Interviewer: The target is the rubredoxin-like domain-containing protein from a Gemmatimonadota bacterium.

Target sequence: MSKWRTIIWSGFGAAVAIVAGSFARQKYEESVLGIGHEFKTGEVVSCEGGYQCEQCGYVLSLAAGKRLPPCPKCSHSRYLKIS

Starting binder: DEEIEIIIIIIEIIQEIIEENRRGNRSRRHFRRYIRILRRLAERAKNEELRLLVLALIDTLEDEEKYSDDQLDNILIAFRKNLRSLLIRIIAAA

Folding the sequences together gives this model.
């Protein structure tokens, strides 16, 4: 590889990759992992993660393929996926 | 009428598990029997909310090893409260 191709590729490509990677990661987190989405007791979770009770803020960790129980702290049925 | 009987049976099962855990007489071997009974009750349930609650309870019992005694106690109490609330709503709608 020539020096010029390496320099251009490493400098410009890194900046573009950082910006594109940030946007792609945000879309991935929202659309694939479901972060920011609301879930209810009885729903099967498709992704492992932390589910925060919308009433009391308790965070439940749940494996993929399992159904959300009611909140262990306040029995509320709605969660926000935060991680 | 059958739906009410199903909910009452499930609440009694939960209460038995809670009492066993609180007495220190925790028997994880009984969980397989409870799961079999709960699965049959879920198959008979007509109310979707009831069915989903029972399936979530089954998942909790299958993964009981992941929970401390305090965590399991809290989750079971939460299930019991949700089932009691559902029972009241079913009776009120009749």
């Amino acid at each position: 590889m020539s020096k010029w191709r390496t320099i251009i590729w490493s400098g410009f490509g890194a900046a573009v990759a950082i910006v594109a990677g940030s946007f792609a990661r945000q879309k991935y987190e929202e659309s694939v992992l479901g972060i920011g989405h609301e879930f209810k007791t009885g729903e099967v979770v498709s992704c492992e993660g932390g589910y925060q009770c919308e009433q009391c803020g308790y965070v439940l960790s749940l494996a993929a393929g399992k159904r959300l129980p009611p909140c262990p702290k306040c029995s509320h049925s709605r969660y926000l996926k935060i991680s | 009428d059958e739906e009410i009987e199903i909910i009452i049976i499930i609440i009694e099962i939960i209460q038995e598990i809670i009492e066993e855990n609180r007495r220190g007489n925790r028997s994880r071997r009984h969980f397989r029997r409870y799961i079999r009974i709960l699965r049959r009750l879920a198959e008979r349930a007509k109310n979707e909310e009831l069915r989903l609650l029972v399936l979530a309870l089954i998942d909790t019992l299958e993964d009981e090893e992941k929970y401390s005694d305090d965590q399991l106690d809290n989750i079971l109490i939460a299930f019991r409260k949700n089932l009691r609330s559902l029972l009241i709503r079913i009776i009120a709608a009749a």

Designer: All structures and binding effects here are a model's predictions, presumably reasonable but not measured.

Interviewer: Binder A56, in helix 3, rests against target R67. Does A56->P help, hurt or do neither?

Designer: It is predicted to be neutral, so the starting design remains the baseline. Proline still meets R67, probably because it is compact. The binder gains links to target K66, P72 and Y58 but loses those from its K81 and N82, which may even things out.

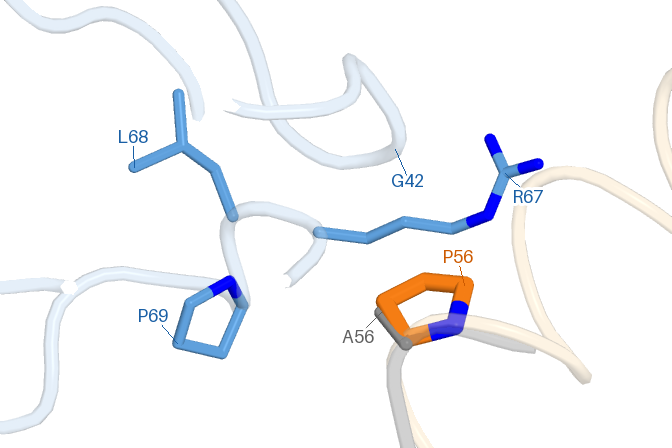
A56->P near target R67, with the old side chain gray, the new one orange and target residues blue. These views use one predicted model apiece and draw its polar contacts as dashes; the description keeps to bonds found in a majority of the models.

Interviewer: What's the verdict on A56->K, at that same contact with target R67?

Designer: Unfavorable: much weaker predicted binding, with no reliable placement on the target. Lysine is probably too long here, and it brings a positive charge toward an arginine.

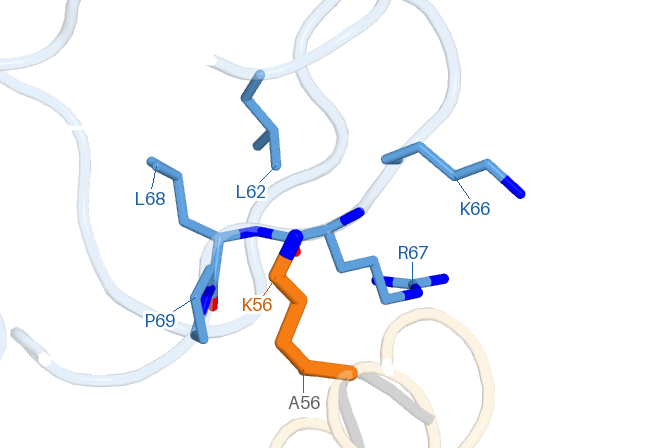
A56->K laid onto the baseline's pose, near target K66, R67 and L68.

Interviewer: Binder I75, in helix 4, lies against target P72. Does I75->V gain or lose affinity?

Designer: Neither; predicted affinity is conserved. Valine touches both P69 and P72 on the target, so a slightly smaller hydrophobic group seems sufficient for these rings.

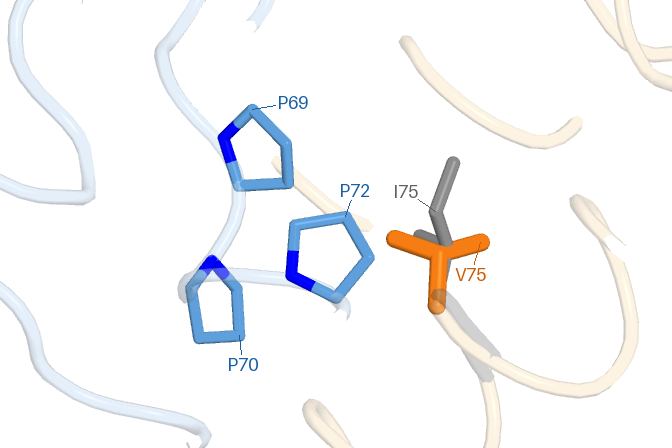
I75->V beside target P69, P70 and P72.

Interviewer: Binder L55, in helix 3, leans on target R67. If I order L55->Q, should I expect better or worse binding?

Designer: Worse; predicted binding drops, and the docking becomes uncertain. Arginine has a hydrocarbon stem beneath its charged tip, which leucine may cover better than polar glutamine does.

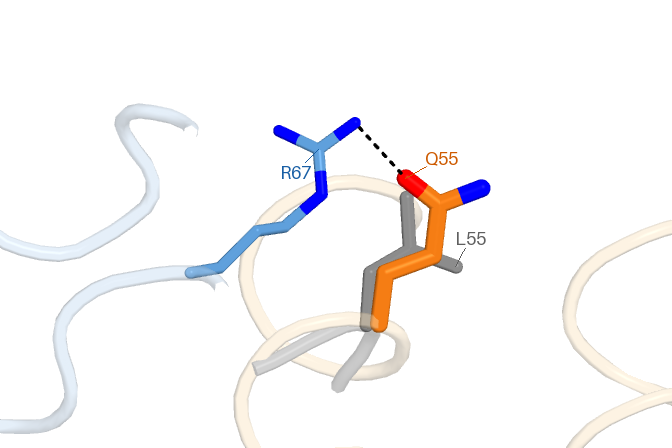
L55->Q beside target R67.

Interviewer: Binder D59, in helix 3, touches target K66 and hydrogen-bonds to the backbone of target R67. How do you rate D59->L?

Designer: It hurts badly in the prediction, leaving no trustworthy arrangement. Leucine's side chain can neither make that hydrogen bond nor complement the nearby positive charges.

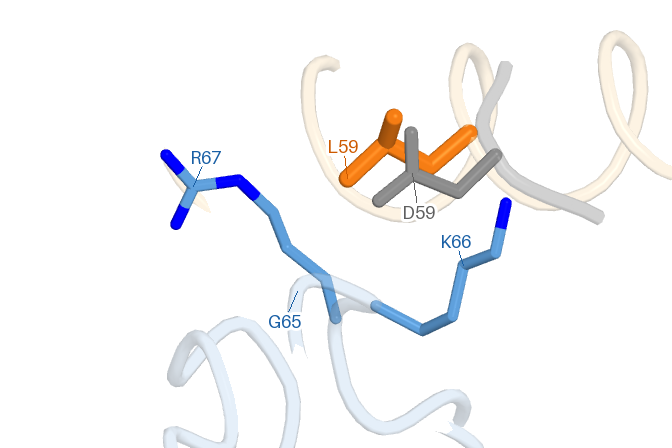
D59->L near target G65, K66 and R67.

Interviewer: And the verdict on D59->W, replacing the same hydrogen-bonding aspartate?

Designer: Unfavorable: far weaker modelled binding, again without a dependable pose. Two hydrophobic residues of different sizes both fare poorly, suggesting that aspartate's carboxylate is what matters.

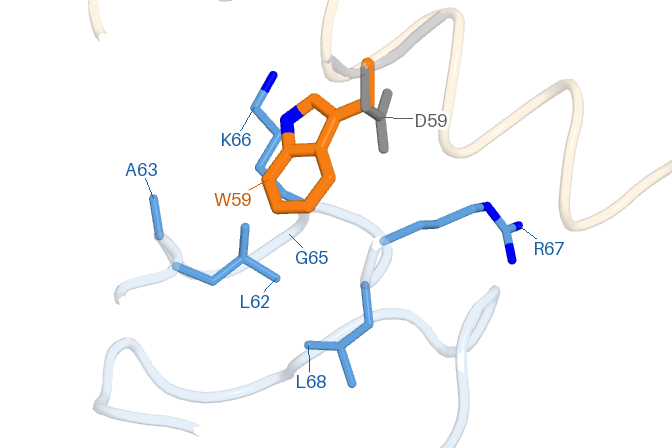
D59->W laid onto the baseline's pose, near target G65, K66 and R67.

Interviewer: The binder's own K66, in helix 3, only grazes target A63. Does K66->H gain or lose affinity?

Designer: It gains a great deal of predicted affinity and becomes the baseline. Histidine hydrogen-bonds to the backbone of target S61, and binder D59 now also rests on target R67. A stiffer polar group probably suits this strand edge, and removing a positive charge near the target's K66 may help too.

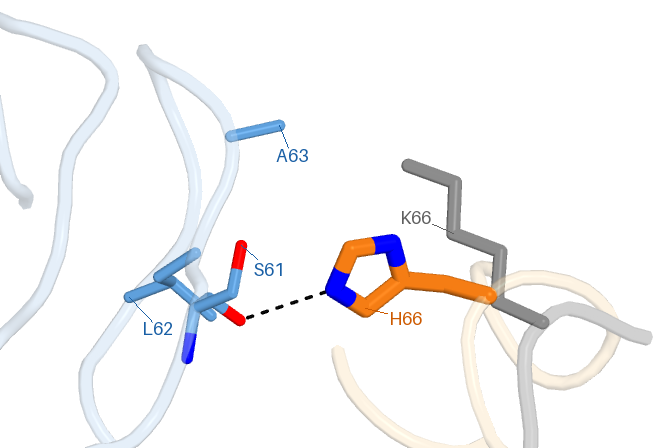
K66->H beside target S61, L62 and A63.

Interviewer: Binder R39, in helix 2, has no lasting contact with the target. Would R39->E bind better or worse?

Designer: About the same, by prediction. Glutamate makes no steady contact either, so the charge reversal is presumably too remote to matter.

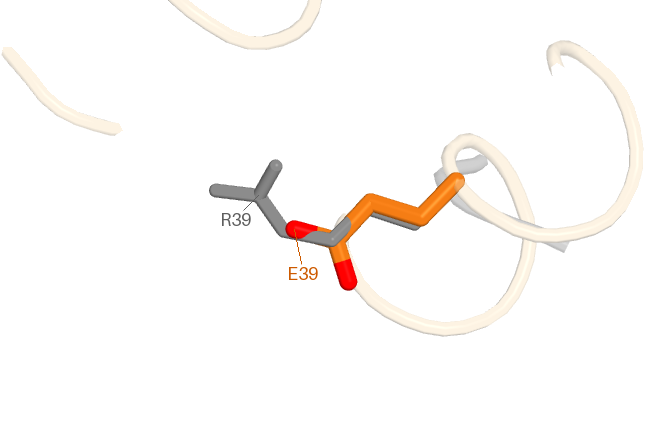
R39->E, with no target residue close enough to draw.

Interviewer: In this baseline, binder I75 touches target P69 and P72. How does I75->L rate?

Designer: Neutral in the model. Leucine keeps both proline contacts, though binder D59 no longer rests on target R67. As with valine, hydrophobic character seems to count more than exact shape.

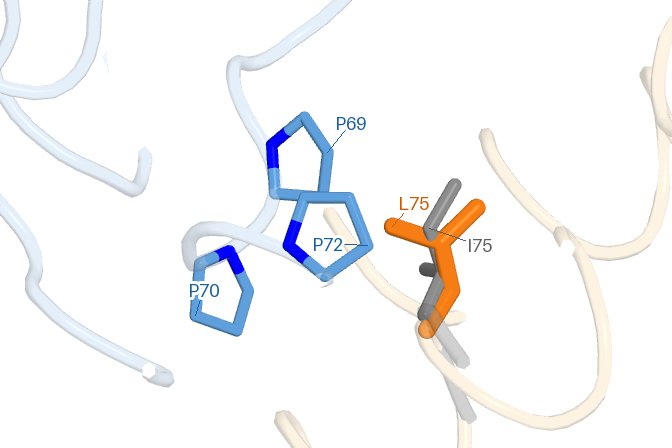
I75->L beside target P69, P70 and P72.

Interviewer: Binder L53, in helix 3, just brushes target T41. What's the verdict on L53->K?

Designer: Unfavorable: much weaker predicted binding. Lysine finds no stable partner, and the interface shifts. Binder D59 and D63 lose their packing against target R67 and K66 respectively, while contacts around target P72 rearrange. So faint an original contact hardly explains this; leucine may support the binder's own fold.

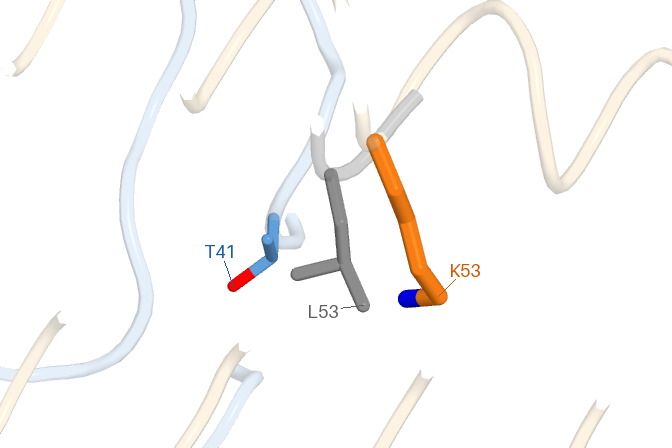
L53->K near target T41.

Interviewer: Binder K46 sits in a loop, without steady target contact. Does K46->R gain or lose affinity?

Designer: Neither; computed affinity holds. Arginine keeps the charge and likewise stays clear of the target.

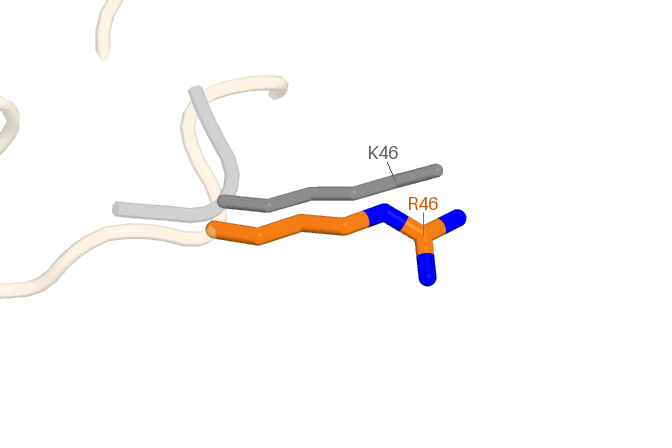
K46->R, with no target residue close enough to draw.

Interviewer: Binder D63, in helix 3, lies against target K66. Should I expect better or worse from D63->W?

Designer: Predicted binding is about the same. Tryptophan spreads across target L62, A63 and K66, but binder H66 loses its hydrogen bond to target S61. The extra surface may simply offset that loss.

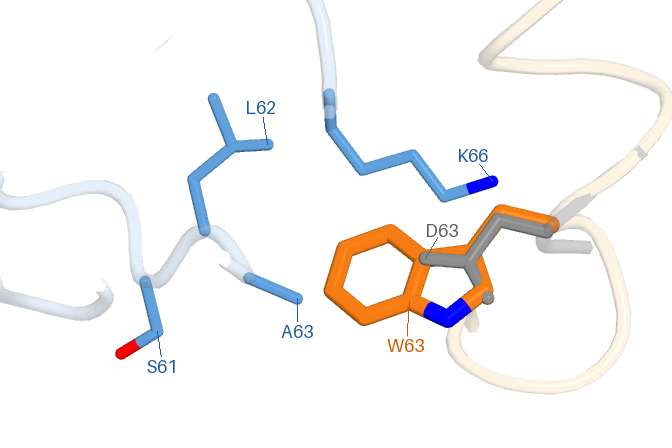
D63->W near target S61, L62, A63 and K66.

Interviewer: Binder A78, in helix 4, nestles against target P70 and S75. Does A78->E help or hurt?

Designer: It hurts greatly in the model, which cannot settle on a pose. Glutamate probably forces bulk and charge into a close fit against the target's loop.

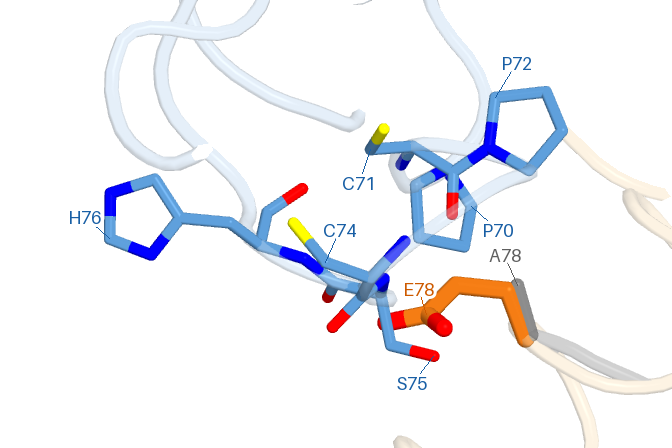
A78->E laid onto the baseline's pose, near target P70, C71 and S75.

Interviewer: Binder Q71, in helix 4, only just reaches target Y58. Your verdict on Q71->D?

Designer: Unfavorable: weaker predicted binding. Aspartate makes no lasting target contact. It is one carbon shorter, so it may carry a charge without reaching a partner, and it is less comfortable in a helix.

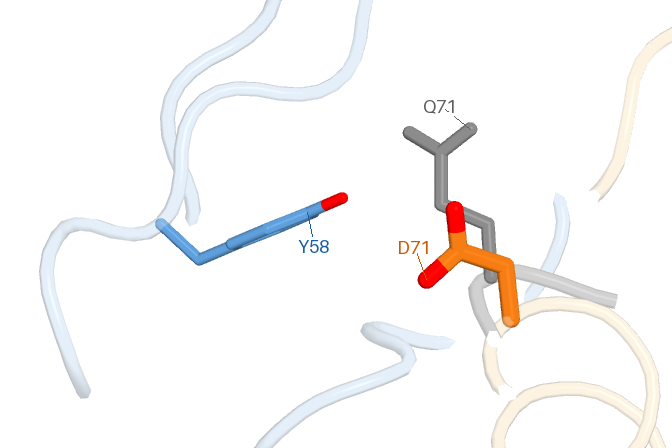
Q71->D near target Y58.

Interviewer: Binder A56 now lightly touches target G42, R67 and L68. Does A56->M gain or lose affinity?

Designer: It loses much of its predicted affinity, and no convincing complex emerges. Methionine is uncharged yet fares like lysine, which points to size as the problem.

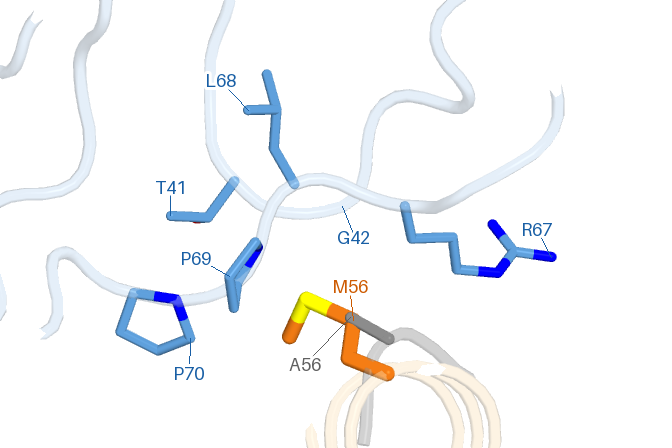
A56->M near target G42, R67 and L68.

Interviewer: Back to binder A78, against target P70 and S75. Is A78->N better or worse?

Designer: Far worse, by prediction. Asparagine keeps both contacts and adds a hydrogen bond to the backbone of target C71, but binder N74 loses hold of target P72. Taken with glutamate, this suggests that larger polar groups disturb the fit more than a new bond can repay.

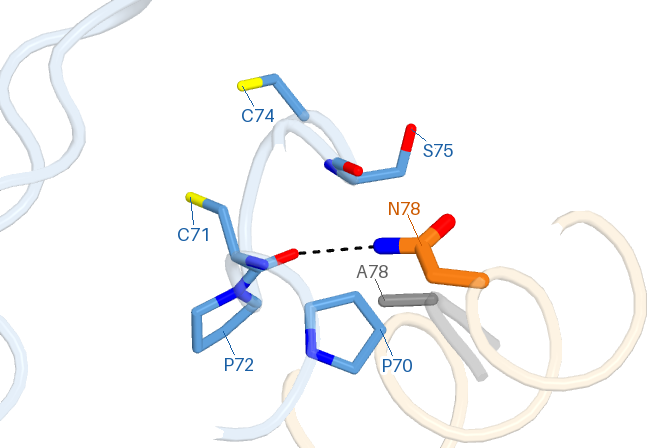
A78->N beside target P70, C71, P72 and S75.

Interviewer: How do you rate Q71->E, where the binder's glutamine grazes target Y58?

Designer: It helps predicted binding and joins H66 in the baseline. Glutamate hydrogen-bonds to Y58. It keeps glutamine's length while offering the tyrosine hydroxyl a stronger acceptor. Since aspartate does worse, charge apparently pays only with enough reach.

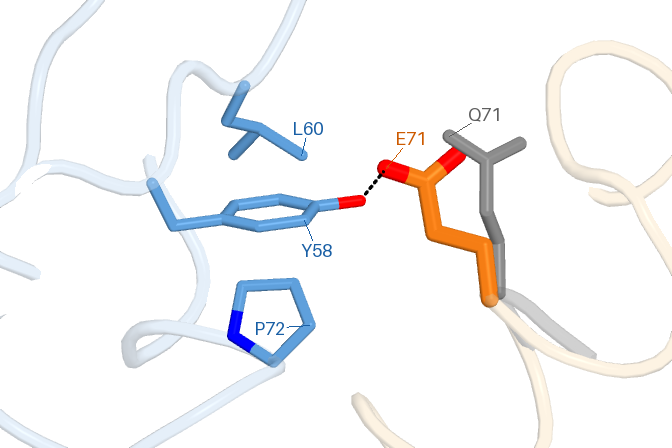
Q71->E near target Y58, L60 and P72.

Interviewer: Binder A56 rests on target R67 in this baseline. What's the verdict on A56->L?

Designer: Unfavorable: far weaker predicted binding and no credible docking. Leucine, methionine and lysine all seem too bulky for a space that accepts alanine or proline.

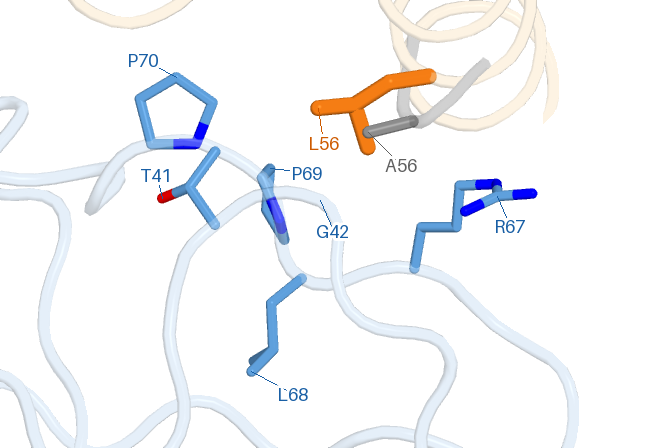
A56->L near target G42, R67, L68 and P69.

Interviewer: Which design is best overall?

Designer: The one carrying K66->H + Q71->E. It is predicted to bind far better than the starting design, with a confidently modelled interface.

Final sequence: DEEIEIIIIIIEIIQEIIEENRRGNRSRRHFRRYIRILRRLAERAKNEELRLLVLALIDTLEDEEHYSDDELDNILIAFRKNLRSLLIRIIAAA

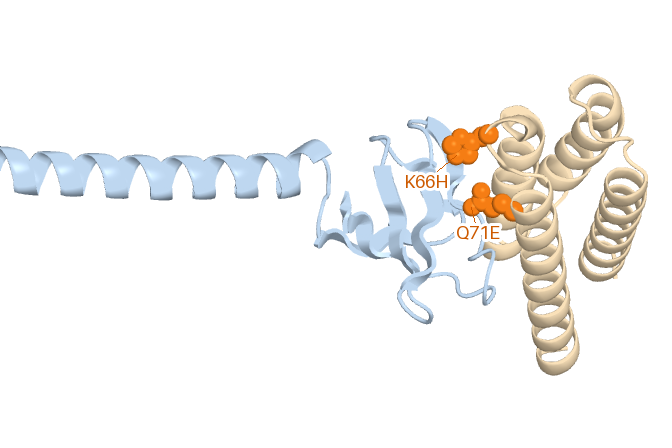
The final complex, with the target pale blue, the binder pale orange and the changed side chains as orange spheres.

Interviewer: What does this target want from a binder?

Designer: The predictions favor two helices with complementary jobs. Helix 3 meets the strand holding target K66 and R67, using hydrophobic L55, a compact residue at 56, and D59 to bond with the backbone. Binder position 63 is more permissive, accepting aspartate or tryptophan.

Helix 4 covers the target's proline-rich loop. It favors a hydrophobic residue at 75, whether isoleucine, valine or leucine, and a small alanine at 78. Binder N74, F79, K81 and N82 also touch this loop, though no change tests them directly.

The predicted gains come from turning glancing contacts into hydrogen bonds: binder H66 to the backbone of target S61, and binder E71 to target Y58. The predictions argue against bulk at binder position 56, larger polar groups at 78, hydrophobic replacements at 59, glutamine at 55, lysine at 53 and a short acid at 71.